Biochemist: Which surface of the target, a SWIM-type domain-containing protein, does this minibinder cover? Here are the starting sequences.

Target: MVKLKVSSQVRRKGYTIFKSNGVKIALETNERIHFNVKGENEEHFVIFDKKRKKFSCDCQFFALHEKPCSHIYAAYLFLKSSKRL

Binder: GPPLEGVDIDAIRAEHLGLYESPAARNVVAYLAEMPRANPQFDPNSPSEREIAFRFARINHRAENPEPLSDDELREVFDRFIDAVAARAAAQ

The predicted pose of the binder on its target:
């Protein structure tokens, strides 16, 4: 089971994005799921690697810290609610 | 019909893997071959669709390679592949 450890702030922001229908699957292959995720000012792109069970995002927080951002957390909730994890 | 219907993506993949010795470049080619197969509605001539595809390719590339291509190098590998897809689609 994939579990994400995130701060309270990341959790709250990610939950808000998810509940507001801010997560859409843009493309799915056998290897990966690609998401469009709404941010505050722009859309962000998230990839879930099915084999490695890892998320990546194009946002600056993820690029700088390599830690789950609110966009990744929202995509995680989307997958959990769809029973794809 | 869909813009990429009938395009032989496997042939393009094989040809482009032959252009590069770099594992990072070959990783991009392998990734790019999967996207058109999964998305036959992808328009290789649309600047906005190409930019979206590039952004996803860059995320994947950086995640999979400890020594990734520079953004300029990545764009060159990306554009060469997608231009080839567009050319094959135009020839259909």
């Amino acid at each position: 089971m994939v579990k994400l450890k995130v701060s309270s702030q990341v959790r709250r922001k990610g939950y808000t994005i998810f509940k507001s229908n801010g997560v859409k699957i843009a493309l799915e292959t056998n290897e990966r799921i690609h998401f469009n995720v709404k941010g505050e000012n722009e859309e962000h792109f998230v990839i879930f690697d099915k084999k490695r069970k890892k998320f990546s995002c194009d946002c600056q927080f993820f690029a700088l810290h390599e830690k789950p951002c609110s966009h990744i957390y929202a995509a995680y909730l989307f997958l959990k609610s769809s029973k794809r994890l | 019909g869909p813009p990429l219907e009938g395009v032989d993506i496997d042939a393009i993949r094989a040809e482009h893997l032959g252009l590069y010795e770099s594992p990072a470049a070959r990783n991009v080619v392998a990734y790019l071959a999967e996207m058109p197969r999964a998305n036959p509605q992808f328009d290789p001539n649309s600047p906005s669709e190409r930019e979206i595809a590039f952004r996803f390719a860059r995320i994947n590339h950086r995640a999979e390679n400890p020594e990734p291509l520079s953004d300029d190098e990545l764009r060159e590998v990306f554009d060469r592949f997608i231009d080839a897809v567009a050319a094959r689609a135009a020839a259909q």

Structural biologist: The binder's second and third helices lie across several target strands and nearby loops. That surface mixes hydrophobic Leu27, Phe45 and Ile47 with polar His34 and Ser56 and charged Arg32 and Asp58. Every structure and binding effect here is computed, not measured.

Biochemist: The first trial is Arg55Ala, in the third helix, where the arginine rests against the target's Phe45. What happens?

Structural biologist: It is predicted to improve binding and becomes the working design. Ala55 makes no lasting contact, while the binder's Asn27 gains a hydrogen bond to the target's Arg32. Perhaps removing a long, flexible side chain lets the helices settle differently.

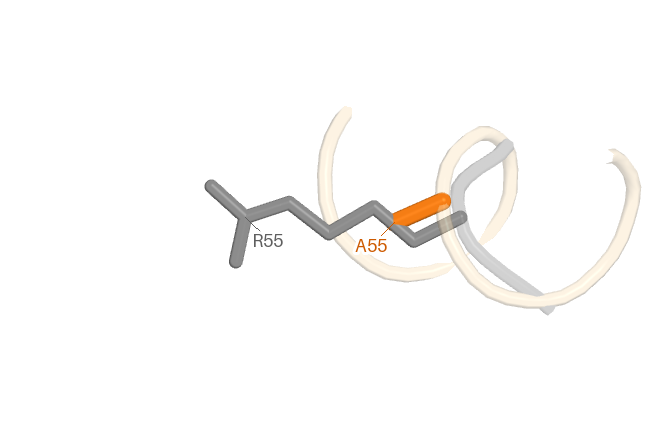
Arg55Ala, with the old side chain gray and the new one orange; target residues, blue in the close-ups, are too distant to appear here. The close-ups each come from a single predicted structure, whose polar contacts are dashed; the text goes by what most predictions agree on, which may be fewer bonds.

Biochemist: Next door, the binder's Phe56 lies against the target's Phe45, Ile47, Cys57 and Asp58. What does Phe56Ile do?

Structural biologist: Predicted affinity is far lower. Of those partners, isoleucine keeps only Asp58. A branched side chain probably cannot cover this patch as a flat ring does.

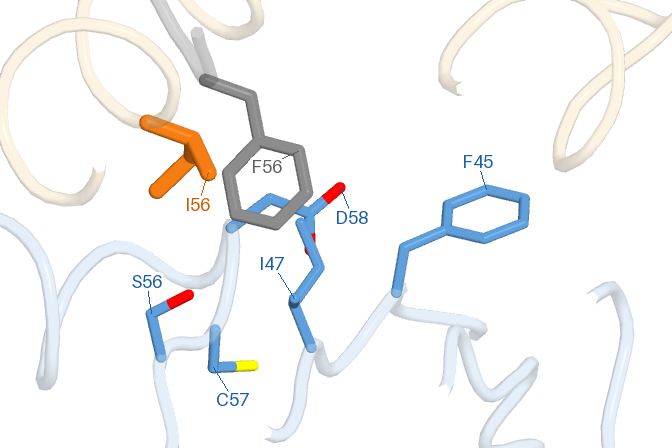
Phe56Ile beside the target's Phe45, Ile47, Ser56, Cys57 and Asp58.

Biochemist: And Phe56Trp, putting a larger ring on that patch?

Structural biologist: The modelled interface deteriorates sharply, and the binder has no reliable placement. The double ring may be too bulky for the space.

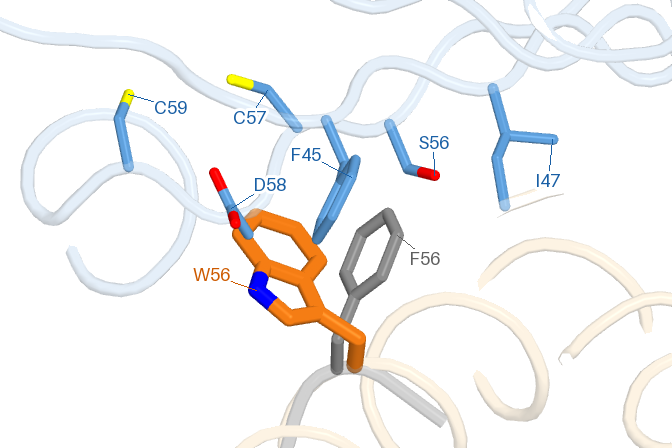
Phe56Trp laid onto the earlier pose, near the target's Phe45, Ile47, Cys57 and Asp58.

Biochemist: What about Phe56His, a smaller, polar ring in the same place?

Structural biologist: That is predicted to strengthen binding, and it joins Ala55 in the working design. Histidine leaves the target's Phe45, keeps Ile47, Cys57 and Asp58, and hydrogen-bonds to the target's Ser56. Elsewhere, the binder's Ile52 reaches Asp58 and its Ala63 makes a backbone hydrogen bond with the target's Arg52, though the Asn27 bond goes. A flat ring with polar nitrogens seems to suit this partly polar site.

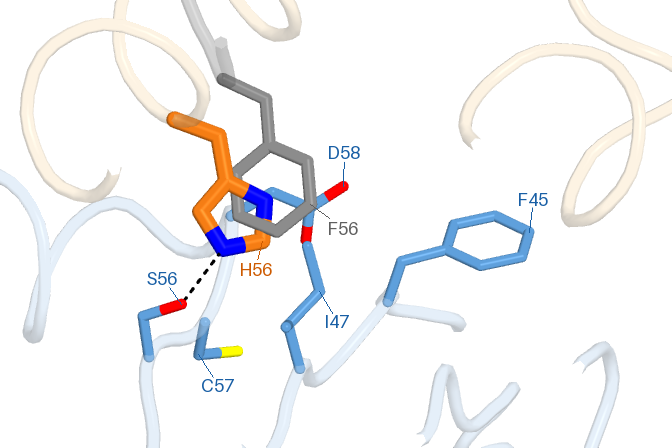
Phe56His among the target's Phe45, Ile47, Ser56, Cys57 and Asp58.

Biochemist: In the second helix, the binder's Glu34 touches the target's Leu27, hydrogen-bonds to Thr29 and His34, and forms a salt bridge with Arg32, but sits near the like-charged Glu31. How does Glu34Lys fare?

Structural biologist: It is far inferior by the score, with no dependable bound model. Lysine might suit the target's Glu31, but it cannot accept those hydrogen bonds and would repel Arg32.

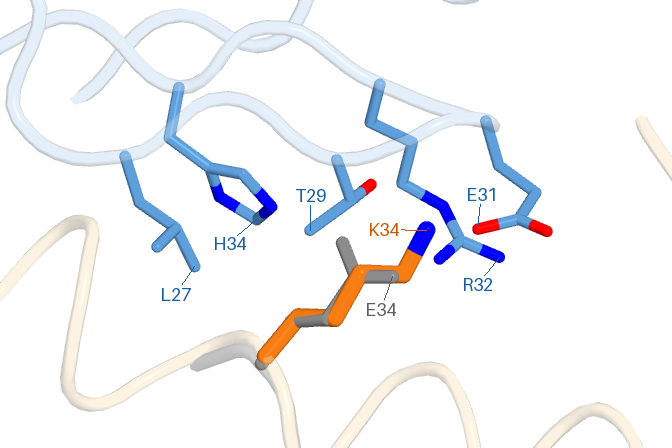
Glu34Lys laid onto the earlier pose, near the target's Leu27, Thr29, Glu31, Arg32 and His34.

Biochemist: The binder's Glu64 also pairs with the target's Arg32, lies near the acidic Asp49, and contacts Arg52, including through a backbone hydrogen bond. What comes of Glu64Gln?

Structural biologist: It is predicted to weaken binding greatly. Glutamine keeps the backbone bond and touches Asp49, but the salt bridge goes, as does the bond from the binder's His56 to the target's Ser56. In this design, the negative charge may help hold the helix in position.

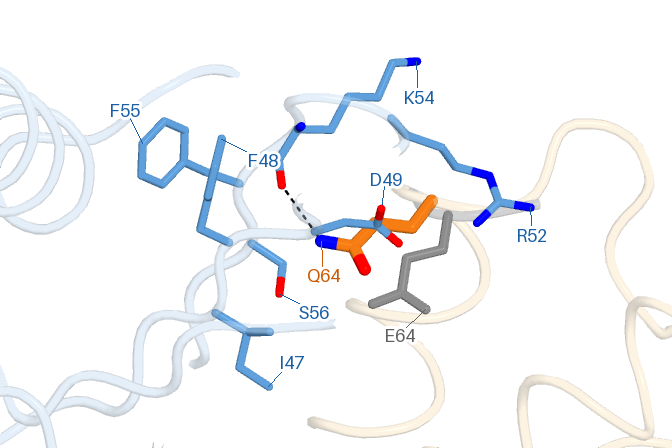
Glu64Gln near the target's Ile47, Asp49, Arg52 and Lys54.

Biochemist: The binder's Ala38 sits against the target's Leu27 and His34. What does Ala38Ser change?

Structural biologist: The modelled interface deteriorates badly, leaving no trustworthy pose. The spot is probably snug and nonpolar, so a hydroxyl could lose its water without finding a partner.

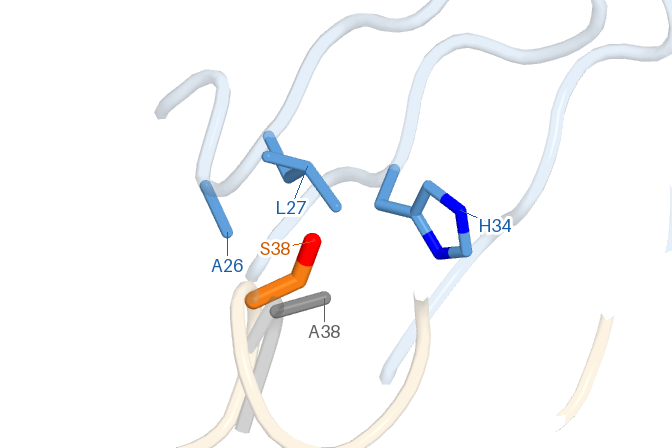
Ala38Ser laid onto the earlier pose, beside the target's Ala26, Leu27 and His34.

Biochemist: Now Ala30Trp/Asn39Thr. The binder's Ala30 only grazes the target's Arg32, and Asn39, in a loop, leans on the target's Phe45.

Structural biologist: Together they are predicted to impair binding severely, and the complex cannot be modelled with confidence. Tryptophan could crowd the interface, or threonine could reshape the loop; this trial cannot separate them.

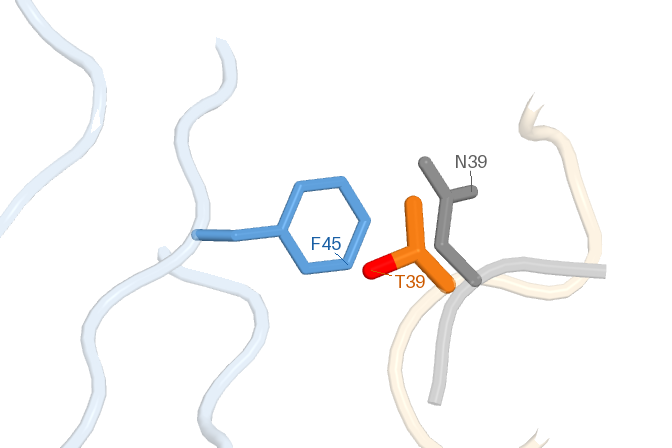
Asn39Thr laid onto the earlier pose, next to the target's Phe45.

Biochemist: Back at the binder's Glu34, with its polar partners and its contact with the target's Leu27, what about Glu34Ile?

Structural biologist: Predicted affinity is much lower, and no convincing pose emerges. Isoleucine could suit Leu27 but, like lysine, it gives up the carboxylate. That points to the hydrogen bonds and salt bridge as this position's main contribution.

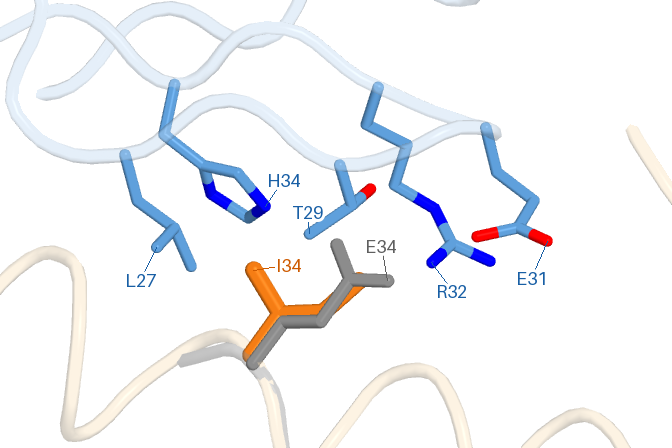
Glu34Ile laid onto the earlier pose, near the target's Leu27, Thr29, Arg32 and His34.

Biochemist: What about Ala63Asp/Glu64Gln? Both binder residues make backbone hydrogen bonds with the target's Arg52, and Glu64 has its salt bridge to Arg32.

Structural biologist: The pair is superior by the score, so both edits enter the working design. The backbone bonds persist, and although Gln64 gives up its salt bridge, Asp63 forms one with the target's Lys54. The binder's Arg62 also pairs with the target's Glu66, and its His56 gains a hydrogen bond to the backbone of the target's Cys57.

Since Glu64Gln alone scores so poorly, Asp63 probably compensates, keeping an acid near this basic patch. Without a variant carrying only Ala63Asp, whether the glutamine helps remains open.

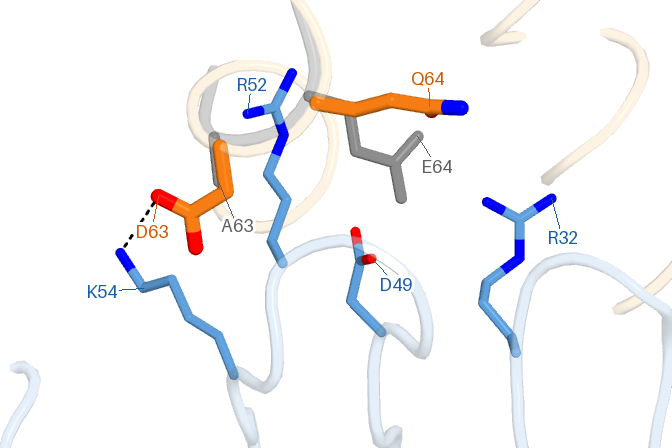
Ala63Asp/Glu64Gln near the target's Arg32, Asp49, Arg52 and Lys54.

Biochemist: The binder's Gln64 now has just that backbone bond with the target's Arg52. How does Gln64Lys do?

Structural biologist: It is predicted to weaken binding drastically, and the binder's position becomes uncertain. A positive charge near the target's Arg32 and Arg52 is the likely trouble, even with Asp49 nearby.

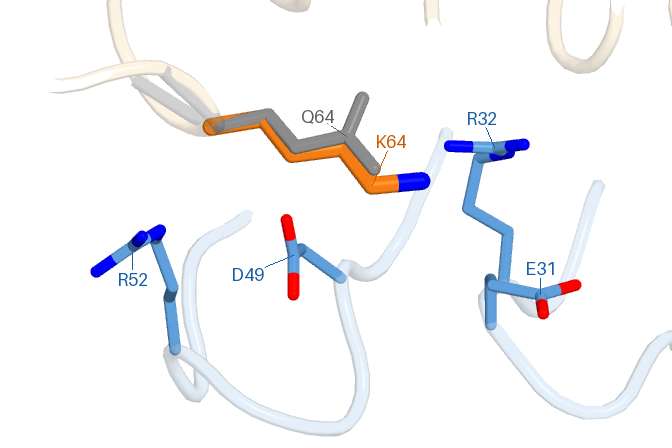
Gln64Lys laid onto the earlier pose, near the target's Glu31, Arg32, Asp49 and Arg52.

Biochemist: And Ala30Tyr, where the binder's alanine just brushes the target's Arg32?

Structural biologist: Predicted affinity is about the same, so the working design keeps alanine. Tyrosine hardly reaches Arg32 either, although the binder's Gln64 gains a hydrogen bond to that arginine. Position 30 seems to lie at the rim, where a ring fits but adds little.

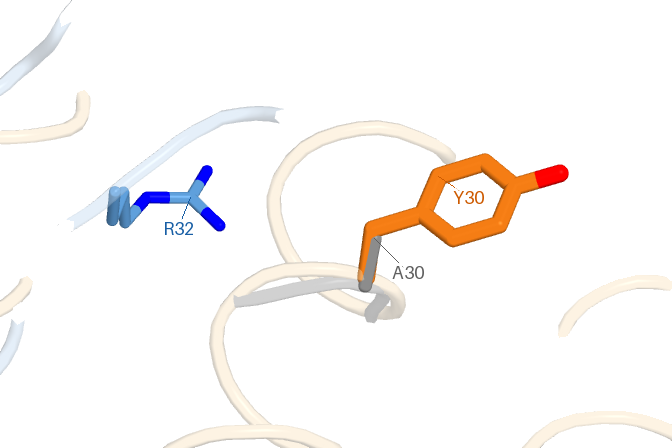
Ala30Tyr near the target's Arg32.

Biochemist: The binder's Ile59 now lies against the target's Phe62 and Glu66. What is the effect of Ile59Val?

Structural biologist: The score is essentially unchanged, and isoleucine stays. Valine loses Glu66 but still meets Phe62, suggesting that either branched hydrophobic side chain supplies the useful contact.

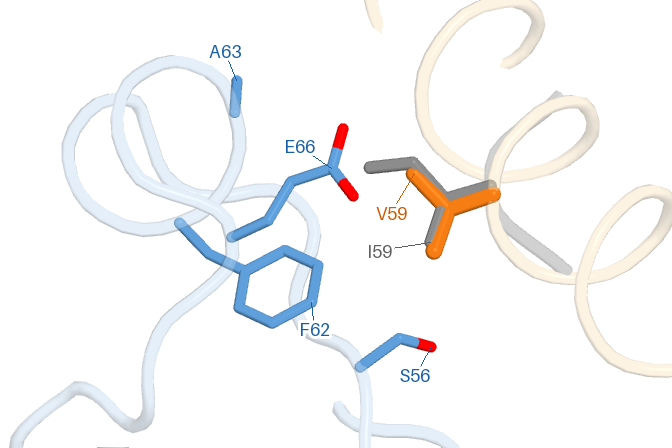
Ile59Val beside the target's Ser56, Phe62, Ala63 and Glu66.

Biochemist: Next is Ala38His/His56Phe. The binder's Ala38 touches the target's Leu27 and His34, while its His56 covers Ile47 and Asp58 and hydrogen-bonds to Ser56 and the Cys57 backbone.

Structural biologist: This combination is far inferior by the score and yields no credible pose. Histidine may be too large at 38, and phenylalanine cannot make the ring's hydrogen bonds at 56, but this trial alone cannot apportion the loss.

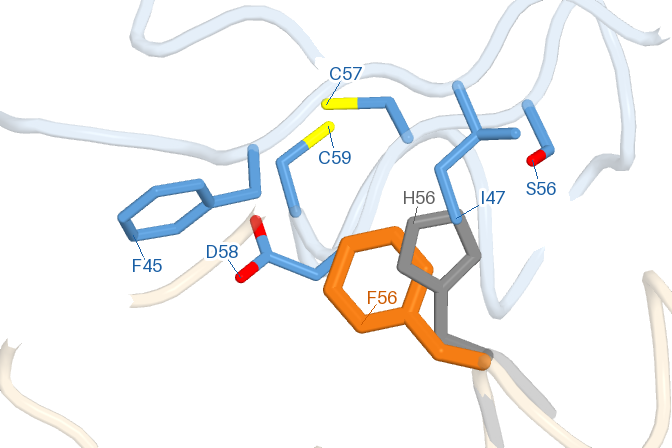
His56Phe from the double edit, laid onto the earlier pose near the target's Phe45, Ile47, Ser56 and Cys57.

Biochemist: What does His56Phe do by itself, replacing that same hydrogen-bonded ring?

Structural biologist: It is predicted to impair binding, though less than the pair. Phenylalanine covers the same target residues plus Phe45, but both hydrogen bonds disappear, and the binder's Ile52 leaves the target's Asp58. Polar bonds appear to be worth more here than extra hydrophobic contact. The milder loss also suggests that His38 adds damage of its own in the pair.

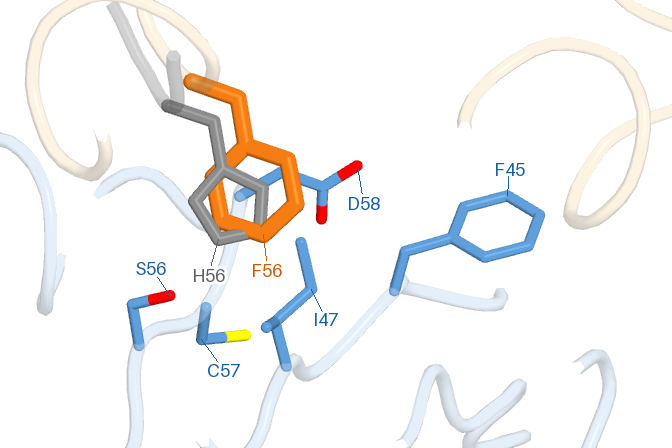
His56Phe among the target's Phe45, Ile47, Ser56, Cys57 and Asp58.

Biochemist: How about Asn39Asp, at the binder's loop contact with the target's Phe45?

Structural biologist: The modelled interface deteriorates greatly, with no well-defined bound arrangement. Aspartate has nearly the same shape, so the likely cost is a negative charge against an aromatic ring, or losing an amide that supports the loop.

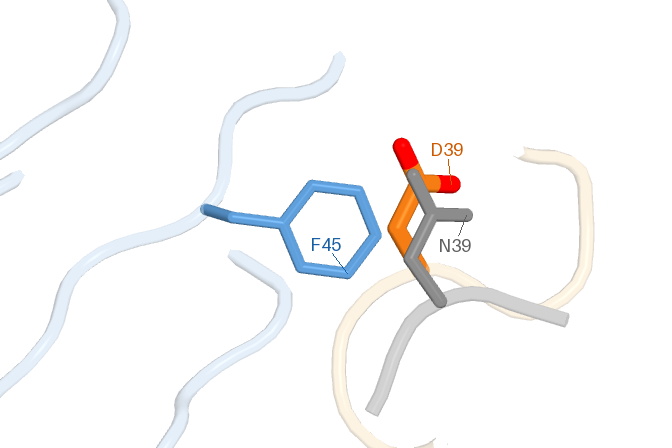
Asn39Asp laid onto the earlier pose, next to the target's Phe45.

Biochemist: And Ala30Gly/Arg62Lys? The binder's Ala30 scarcely meets the target's Arg32, while its Arg62 forms the salt bridge with the target's Glu66.

Structural biologist: Predicted affinity is far lower. Gly30 remains marginal to the interface, and Lys62 holds no persistent contact. The shorter lysine may fail to sustain the bridge, and glycine may loosen the second helix; either or both could be responsible.

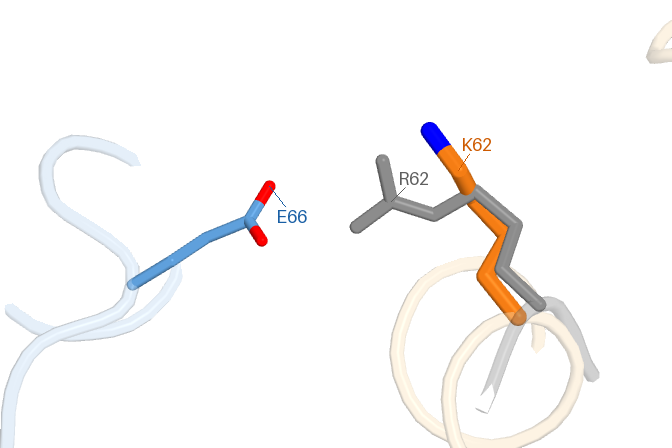
Arg62Lys near the target's Glu66.

Biochemist: Which design comes out best overall?

Structural biologist: The one carrying Arg55Ala/Phe56His/Ala63Asp/Glu64Gln. It is far superior to the start by the score, and its interface is confidently predicted.

Final binder: GPPLEGVDIDAIRAEHLGLYESPAARNVVAYLAEMPRANPQFDPNSPSEREIAFAHARINHRDQNPEPLSDDELREVFDRFIDAVAARAAAQ

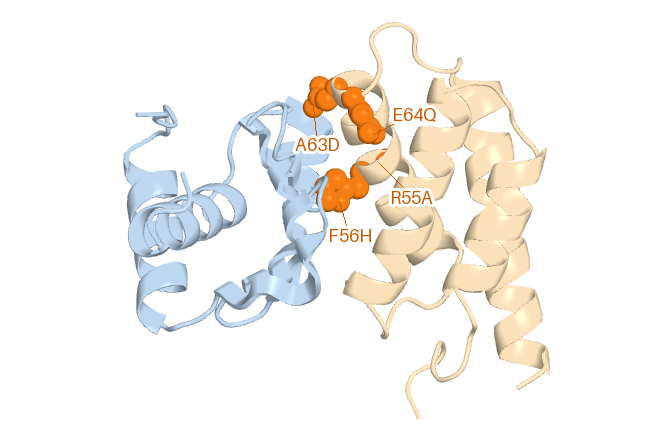
The final complex, with the target pale blue, the binder pale orange and the side chains that differ from the start as orange spheres.

Biochemist: So what does this target want from a binder?

Structural biologist: On the binder's second helix, the predictions favor glutamate at 34 for the target's Thr29, His34 and Arg32, and a small, nonpolar alanine at 38 against Leu27. In the following loop, they prefer neutral asparagine at 39 against the target's Phe45.

On the third helix, they favor alanine over arginine at 55, and histidine at 56, whose compact ring both covers the target's Ile47 and hydrogen-bonds to Ser56 and the Cys57 backbone. Isoleucine or valine serves at 59, against the target's Phe62. The helix seems to need an acid at 63 or 64, with Asp63/Gln64 the best combination tried, reaching the target's Lys54 and Arg52. Arginine at 62, facing the target's Glu66, looks worth keeping, though no trial changes it alone.

The predictions argue against losing the carboxylate at binder position 34, adding polarity or probably bulk at 38, placing an acid at 39, using isoleucine or tryptophan at 56, and putting lysine at 64.